# Design review: a minibinder against a DUF305 protein

The target is a DUF305 domain-containing protein from Deinococcaceae, and the sequence used may cover just one domain. Its binding site is mostly helical, combining a hydrophobic N-terminal helix with a surface rich in methionine and leucine, bordered by charged and polar residues.

Target sequence: MNVRLFLVGLTALALVGAPARAQMDHSMHTATPDTAPLSRLSGKAFDRAYLSMMVAHHQGALAMTRAVQARLTDPQVKSWAAAILREQTREIDSMNAWLRTLGGADTNAQRLMAGSMQGMTARLSAAGNADQAFVTQMLPHHASAVDMANLALQKSSDARVLKLSRSIIRAQADEMYAFRLWRAPRR

The binder has 89 residues arranged in three helices.

Starting sequence: DEEEEFFKIMKLYFEYKFGFDSLASELDSEEDLEKKIEILQKLIELREQFEKKAKEDGLEEYLANKLEYFDSIIAENAEAIEEEIEKNQ

Here is the predicted structure of the unmutated complex.
Amino acid sequence: MNVRLFLVGLTALALVGAPARAQMDHSMHTATPDTAPLSRLSGKAFDRAYLSMMVAHHQGALAMTRAVQARLTDPQVKSWAAAILREQTREIDSMNAWLRTLGGADTNAQRLMAGSMQGMTARLSAAGNADQAFVTQMLPHHASAVDMANLALQKSSDARVLKLSRSIIRAQADEMYAFRLWRAPRR
Amino acid sequence: DEEEEFFKIMKLYFEYKFGFDSLASELDSEEDLEKKIEILQKLIELREQFEKKAKEDGLEEYLANKLEYFDSIIAENAEAIEEEIEKNQ
Repeated sequence: MNVRLFLVGLTALALVGAPARAQMDHSMHTATPDTAPLSRLSGKAFDRAYLSMMVAHHQGALAMTRAVQARLTDPQVKSWAAAILREQTREIDSMNAWLRTLGGADTNAQRLMAGSMQGMTARLSAAGNADQAFVTQMLPHHASAVDMANLALQKSSDARVLKLSRSIIRAQADEMYAFRLWRAPRR
Repeated sequence: DEEEEFFKIMKLYFEYKFGFDSLASELDSEEDLEKKIEILQKLIELREQFEKKAKEDGLEEYLANKLEYFDSIIAENAEAIEEEIEKNQ
């Protein structure tokens, strides 16, 4: 295979539509593609949509974990899976309780997130190495939650939402860091 | 109507983005150069399928910003693979 010619073609295609890498990272702080449904909202509407998307997002993590849990063999990965099941179930319960005080779930926001989680679960179910697949797939799942929570810290005035969002960022960023170390040190 | 189009593009984008991010995470964990190239090809294919589907659905107005994300990840990984090939020569 002529890898150099292939990569030159790929690079040319990517450069036609791609901005500088560092500039793309900076744009994610205010209105990233993951947060666009949220960034256009404010006040109670923002809080309802954010909590509804985060509930669906957490439900996706539970589904992903349950789909692969029996196949996990690494004790550390098993420990992370158990913690995700426990902690995200508690957070779902809290968010649902708060949604009831905010006029109920935003069903469009909920469906938007729920639909996209199915693909991640399917990839986990099909994977040959369950431990590797769990860590690999949970990483972008956590990144998405951190992005949404970062926007909530900027836009929400609800103390419960602010406190939860900080907690999500701390816990899931710590897990993302740990996931990267778990994959990397095999060399 | 504009709200309906916004919802449509976001739904489509999320479906492709999670698949894209899954492959990108897989590429980041892959050590075999030939497999890295295969995964990069799949990333490009997903990006093209998303663009094609969005255009077919009349959603071009929202497309550029979403493509910028995909294209930056593709470019970053293409550069890394190219450097690895040069390093091994």

Every structure here is computed, and every gain, loss or tie in binding is an estimate rather than a measurement. Each mutant is made from, and compared with, the template: the best design so far, initially the starting sequence.

## 1. E31N+A78G

Binder Glu31, in a loop, rests against target Arg187, while Ala78 on binder helix 3 grazes target Thr11. Predicted binding is essentially unchanged, and the template stays. Asn31 has no lasting contact, and Gly78 remains marginal. Elsewhere, binder Lys66 gains a salt bridge to target Asp34, and binder Ser72 leaves target Met24. The loop contact appears dispensable.

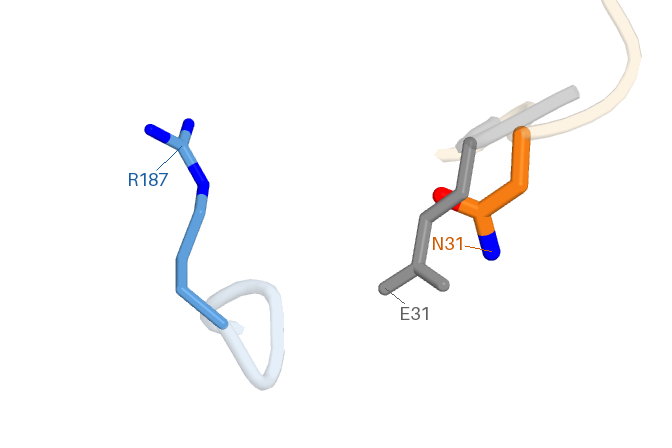
E31N is shown near target Arg187, with the old side chain gray, the new one orange and target residues blue. In every panel, a dashed line is a polar contact in that particular model; only those that persist from model to model count as bonds in the text.

## 2. E3I+I74K

Glu3 on binder helix 1 has no regular partner, and Ile74 on helix 3 lightly brushes target Ala14. The mutant is expected to be a weaker binder and is dropped. No reliable binding pose emerges. Lysine may be unwelcome beside this nonpolar stretch of the target, but either swap could be responsible.

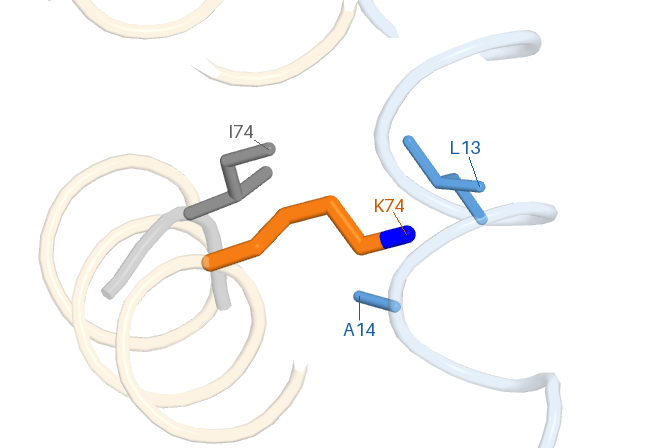
I74K is shown beside target Leu13 and Ala14.

## 3. S25T+Y69F

Ser25 on binder helix 1 lies against target Thr136 and Pro140, hydrogen bonding to the Thr136 backbone and to Arg183. Binder Tyr69, on helix 3, makes no sustained contact. Predicted binding is weaker, so neither swap is kept. The complex cannot be placed with confidence. Threonine retains a hydroxyl, but its extra methyl may crowd a close fit; an effect of Y69F cannot be excluded.

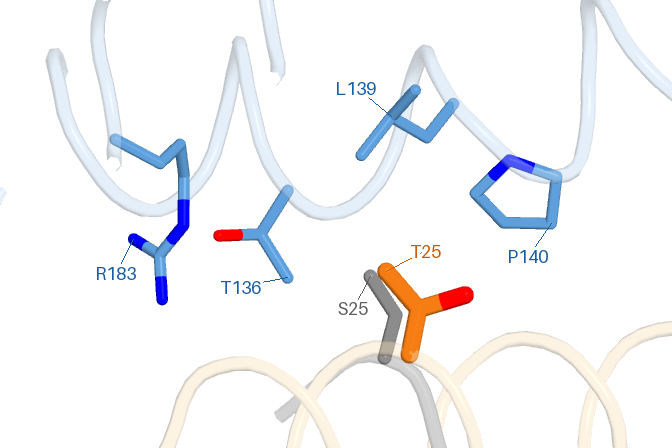
S25T is shown among target Thr136, Leu139, Pro140 and Arg183.

## 4. D21W+D28Y

Both aspartates sit on binder helix 1, where Asp21 skims target Pro140 and Asp28 forms a salt bridge with target Arg183. The pair weakens predicted binding and is discarded. The new geometry is uncertain. Losing the charge pair and accommodating bulky aromatic rings are both plausible costs.

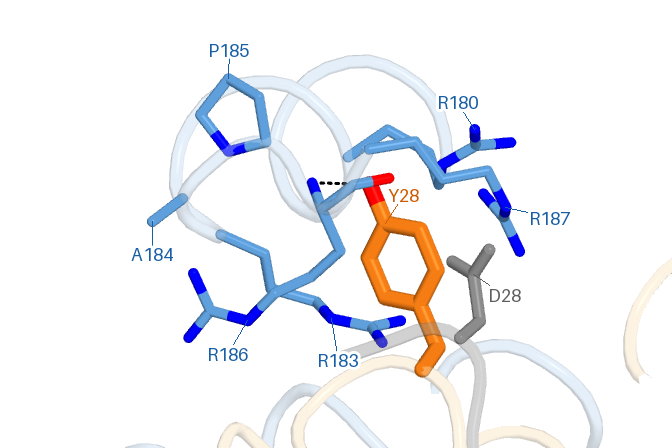
D28Y is shown with target Arg180, Arg183, Arg186 and Arg187.

## 5. Q41E+I44V

On binder helix 2, Gln41 contacts target Phe6 and Ile44 contacts target Leu10. This mutant is expected to bind about as well as the template, which is retained. The binder shifts: Glu41 meets target Val3, Val44 loses contact, and binder Leu40 reaches target Leu7. The new packing may offset what is lost.

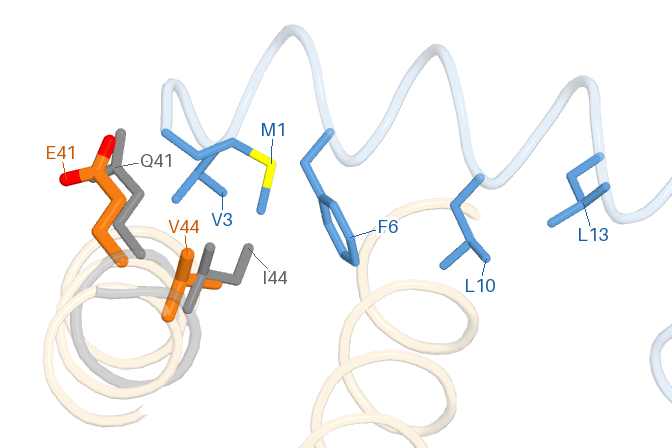
Q41E+I44V is shown facing target Val3, Phe6 and Leu10.

## 6. E26H

Glu26 on binder helix 1 makes only glancing contact with target Thr136. With histidine, predicted binding is weaker, and the swap is left behind. The mutant has no dependable pose, and the slight original contact does not explain the loss.

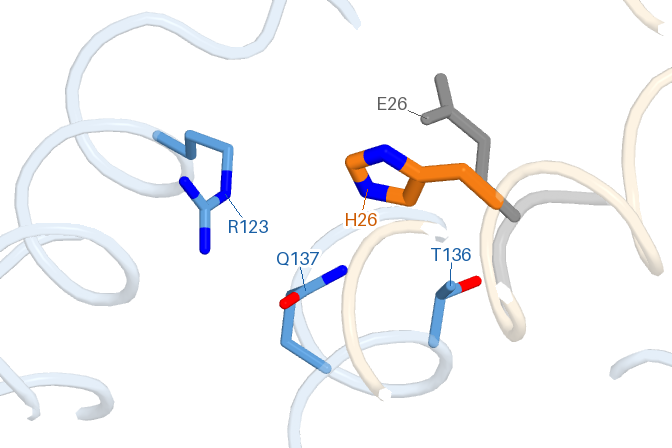
E26H is shown near target Arg123, Thr136 and Gln137.

## 7. N65W+I85W

On binder helix 3, Asn65 just reaches target Pro33, and Ile85 leans on target Leu7. Predicted binding hardly moves, leaving the template in place. Trp65 lies against target Asp34, while Trp85 finds no stable partner. Binder Met10 and Tyr13 gain packing, but binder Lys17 loses its salt bridge to target Asp34. These gains and losses may cancel.

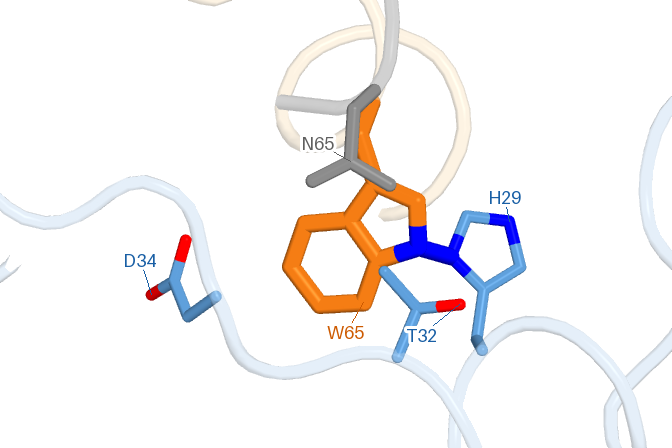
N65W is shown near target His29, Thr32 and Asp34, with the old binder laid onto the new pose.

## 8. E3Q

Glu3, near the start of binder helix 1, has no persistent target contact. Removing its charge leaves predicted binding about level, and the swap is not adopted. Gln3 only brushes target Asp106, although binder Leu23 and Ile85 gain contacts with target Arg123 and Arg4, respectively. The charge here seems unimportant.

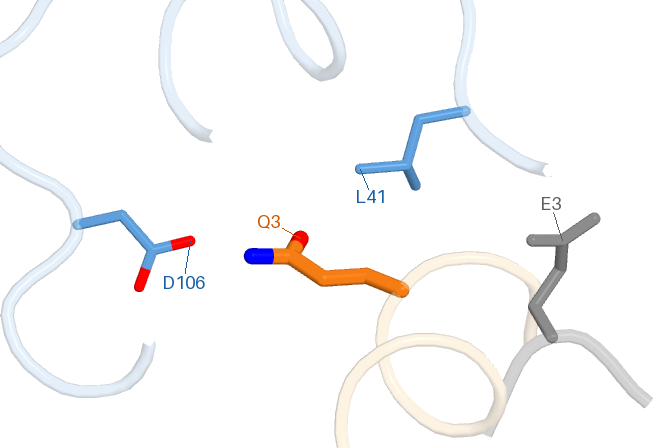
E3Q is shown with target Leu41 and Asp106, with the old binder superimposed on the new pose.

## 9. K17F+E82A

Lys17 on binder helix 1 forms a salt bridge with target Asp34, and Glu82 on helix 3 grazes target Arg4. A weaker binder is expected, so the template stands. No trustworthy pose is available. Mutant 7 loses the same bridge without a net penalty, which suggests that the phenyl ring's bulk or the E82A swap contributes.

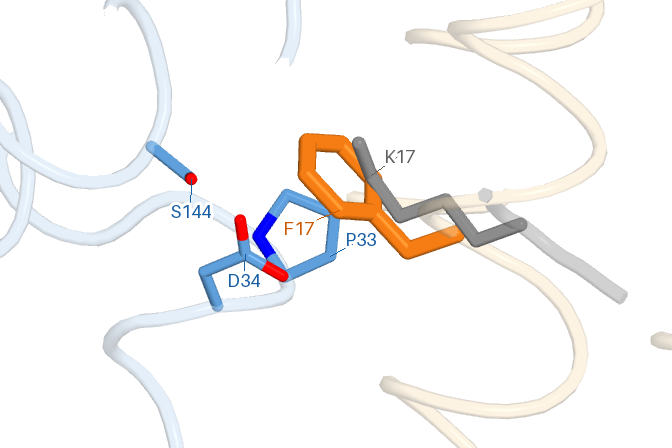
K17F is shown with target Pro33, Asp34 and Ser144.

## 10. S22D

Ser22 on binder helix 1 hydrogen bonds to target Arg123 and Gln137. Aspartate makes predicted binding weaker, and serine stays. The mutant's placement is unresolved. Although an acid could in principle pair with arginine, aspartate is larger than serine and cannot replace its hydroxyl as a hydrogen bond donor, which may spoil the fit.

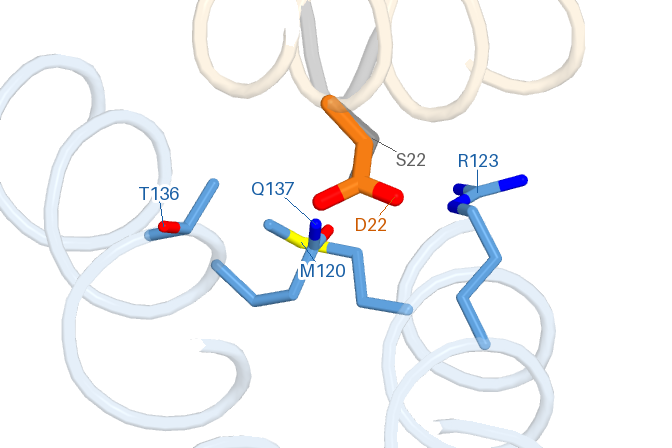
S22D is shown near target Met120, Arg123, Thr136 and Gln137, with the mutant laid onto the earlier design's pose.

## 11. F7Y+E48N

Phe7 on binder helix 1 sits against target Asn108 and Leu112, while Glu48 on helix 2 scarcely meets target Leu13. Predicted binding is stronger, and this mutant becomes the template.

Tyr7 keeps the ring's contacts, extends them to target Asp106 and Ala109, and hydrogen bonds to Asp106. Asn48 has no regular partner. Binder Met10, Tyr13 and Tyr62 gain packing, while the Lys17 salt bridge disappears. A hydroxyl reaching the polar edge of a hydrophobic patch is a plausible benefit, though the two swaps are not tested separately.

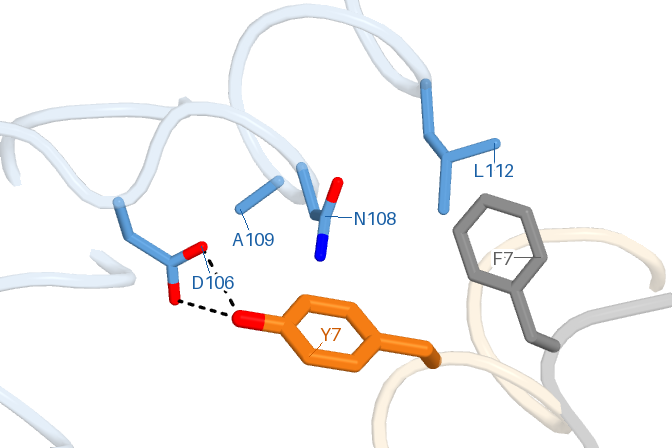
F7Y is shown among target Asp106, Asn108, Ala109 and Leu112.

## 12. D28I

Binder Asp28, the helix 1 salt bridge partner of target Arg183, now changes alone. The result is weaker predicted binding, so aspartate is retained. Ile28 hardly reaches the arginine, and new contacts from binder Tyr13 and Lys17 to target Asp34 do not compensate. Together with mutant 4, this suggests that negative charge matters beside the target's arginine-rich tail.

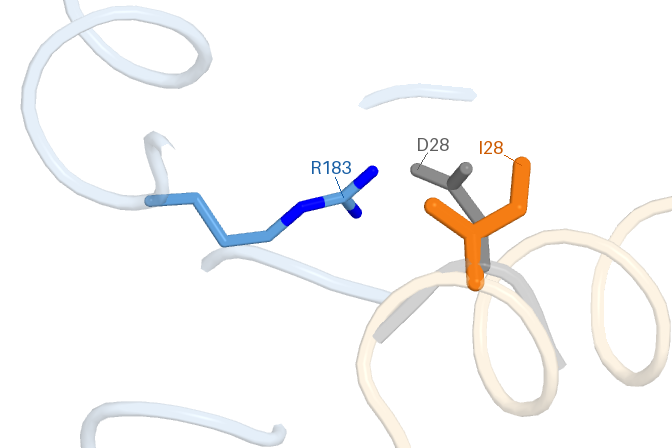
D28I is shown beside target Arg183.

## 13. S29V

Ser29, at the end of binder helix 1, also touches target Arg183. The valine mutant is expected to be a stronger binder and takes over as the template. Val29 keeps that contact, while binder Glu26 gains a hydrogen bond to target Gln137 and binder Ile85 meets target Val3. Valine probably offers a better nonpolar surface for the arginine's hydrocarbon stem.

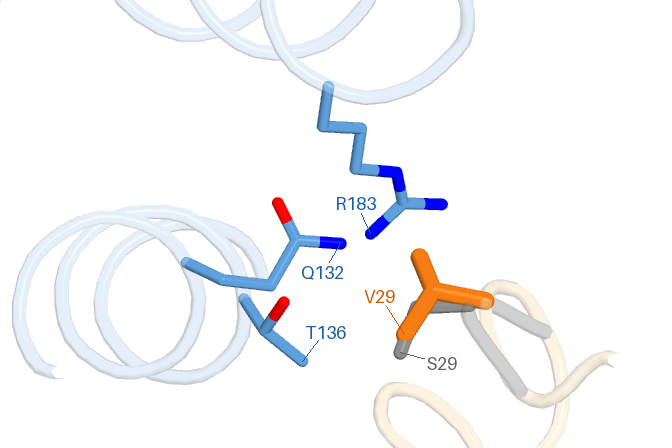
S29V is shown with target Gln132, Thr136 and Arg183.

## 14. Y13F+F18L

Both residues belong to binder helix 1. Tyr13 hydrogen bonds to target Asp34 and the backbone of Pro33 and Thr35, and also touches Ala36 and Pro37. Binder Phe18 nestles among target His57, Met113, Ser116, Met117, Met120 and Ser144. Predicted binding weakens, and both original residues stay.

Phe13 still touches target Asp34 and Pro37 but makes no hydrogen bonds. Leu18 reaches only target Ser116 and Met120. The missing hydroxyl, the less fully occupied methionine pocket, or both could account for the decline.

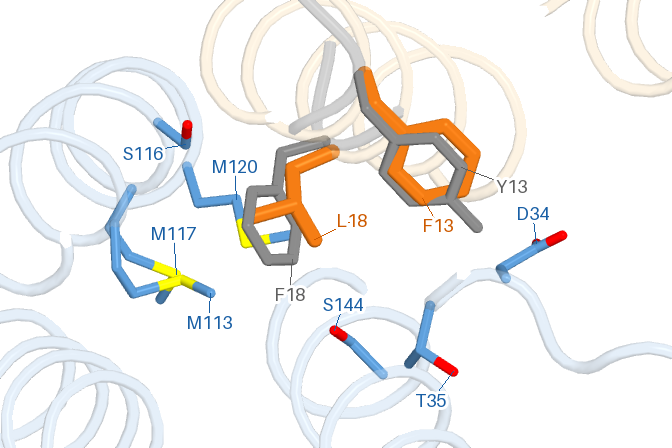
Y13F+F18L is shown with target Asp34, Thr35, Met113, Ser116, Met117 and Met120.

## 15. S25Y

In this template, binder Ser25 still hydrogen bonds to target Arg183 and the Thr136 backbone from helix 1. Predicted binding is far weaker with tyrosine, which is rejected. Tyr25 rests on target Leu139 and Pro140, but the hydrogen bonds are gone. Its hydroxyl probably projects too far to replace serine's. Consistent with mutant 3, this position seems to have little spare room.

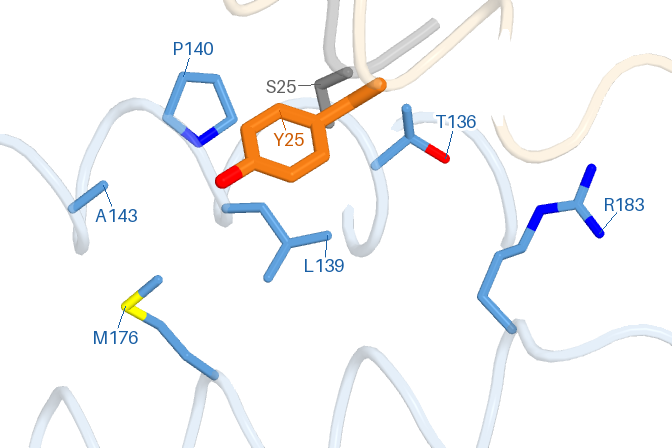
S25Y is shown among target Thr136, Leu139, Pro140 and Arg183.

## 16. Y7D

Tyr7 on binder helix 1 hydrogen bonds to target Asp106 and covers Asn108, Ala109 and Leu112. The mutant is expected to bind more weakly, so tyrosine remains. Asp7 hydrogen bonds to target Asn108 instead and keeps packing only against Leu112. Losing the ring likely costs buried surface, and the new acid may repel target Asp106.

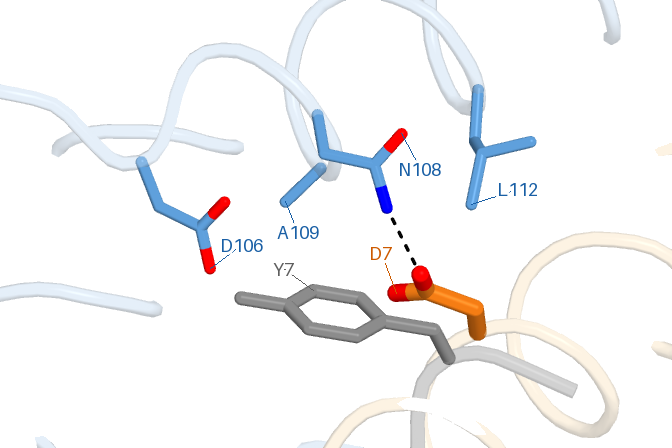
Y7D is shown among target Asp106, Asn108, Ala109 and Leu112.

## 17. E26P

Glu26 on binder helix 1 now has a salt bridge with target Arg123 and a hydrogen bond to Gln137. Proline gives comparable predicted binding and is not carried forward. The pose adjusts, with Pro26 against target Thr136 and the backbone of binder Ser25 hydrogen bonding to target Arg183. These contacts may make up for the lost ones, despite proline's tendency to disturb helices. The acid therefore seems optional, and histidine's penalty may reflect its shape.

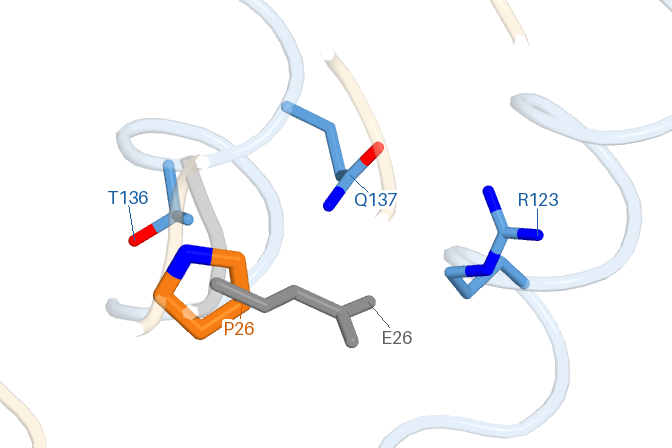
E26P is shown near target Arg123, Thr136 and Gln137.

## 18. I44V+A75K

In this template, neither Ile44 on binder helix 2 nor Ala75 on helix 3 consistently touches the target. Together the swaps give stronger predicted binding, and both are kept. Val44 meets target Leu10, and Lys75 lies along target Thr11 and Ala14. Binder Leu40 and Asp71 also gain contacts with target Leu10 and Ala14, respectively. Closer packing on the target's N-terminal helix is the likely reason. Neither swap earns sole credit, since the earlier I44V mutant has a different template and companion swap.

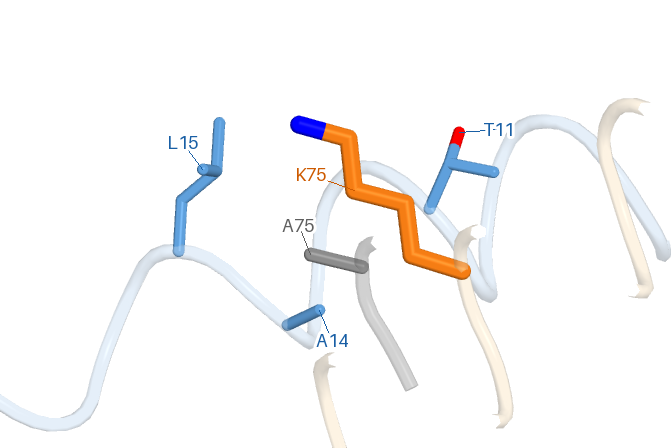
A75K is shown beside target Thr11, Ala14 and Leu15.

## The resulting design

The best design is mutant 18, which carries F7Y+S29V+I44V+E48N+A75K relative to the start. Its predicted binding is much stronger than the starting design's, and its interface is modelled with confidence.

Final sequence: DEEEEFYKIMKLYFEYKFGFDSLASELDVEEDLEKKIEILQKLVELRNQFEKKAKEDGLEEYLANKLEYFDSIIKENAEAIEEEIEKNQ

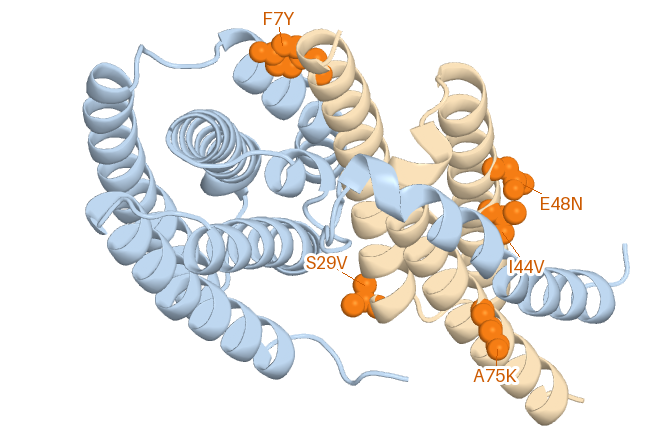
The whole final complex is shown with the target pale blue, the binder pale orange and side chains that differ from the start as orange spheres.

## What this target wants

The predictions favor an interface carried mainly by binder helix 1, with aromatic residues along its first part. Tyrosine at position 7 covers target Leu112 while bonding to Asp106. Binder Tyr13 engages the target loop around Asp34, and binder Phe18 fills the methionine-rich pocket, though these two are tested only together. Binder Met10 and Phe14 add hydrophobic packing but are never varied.

Farther along, the predictions favor small hydroxyl-bearing serines at binder positions 22 and 25, an acid at 28 to pair with target Arg183, and a compact hydrophobic residue at 29. On helices 2 and 3, they favor Val44 and Lys75 together, set against target Leu10, Thr11 and Ala14.

The clearest thing to avoid is bulk at binder position 25. Predicted binding also suffers with aspartate at 7 or 22, histidine at 26, or a hydrophobic replacement for Asp28. By contrast, the salt bridges made by binder Lys17 and Glu26 appear replaceable when other contacts form.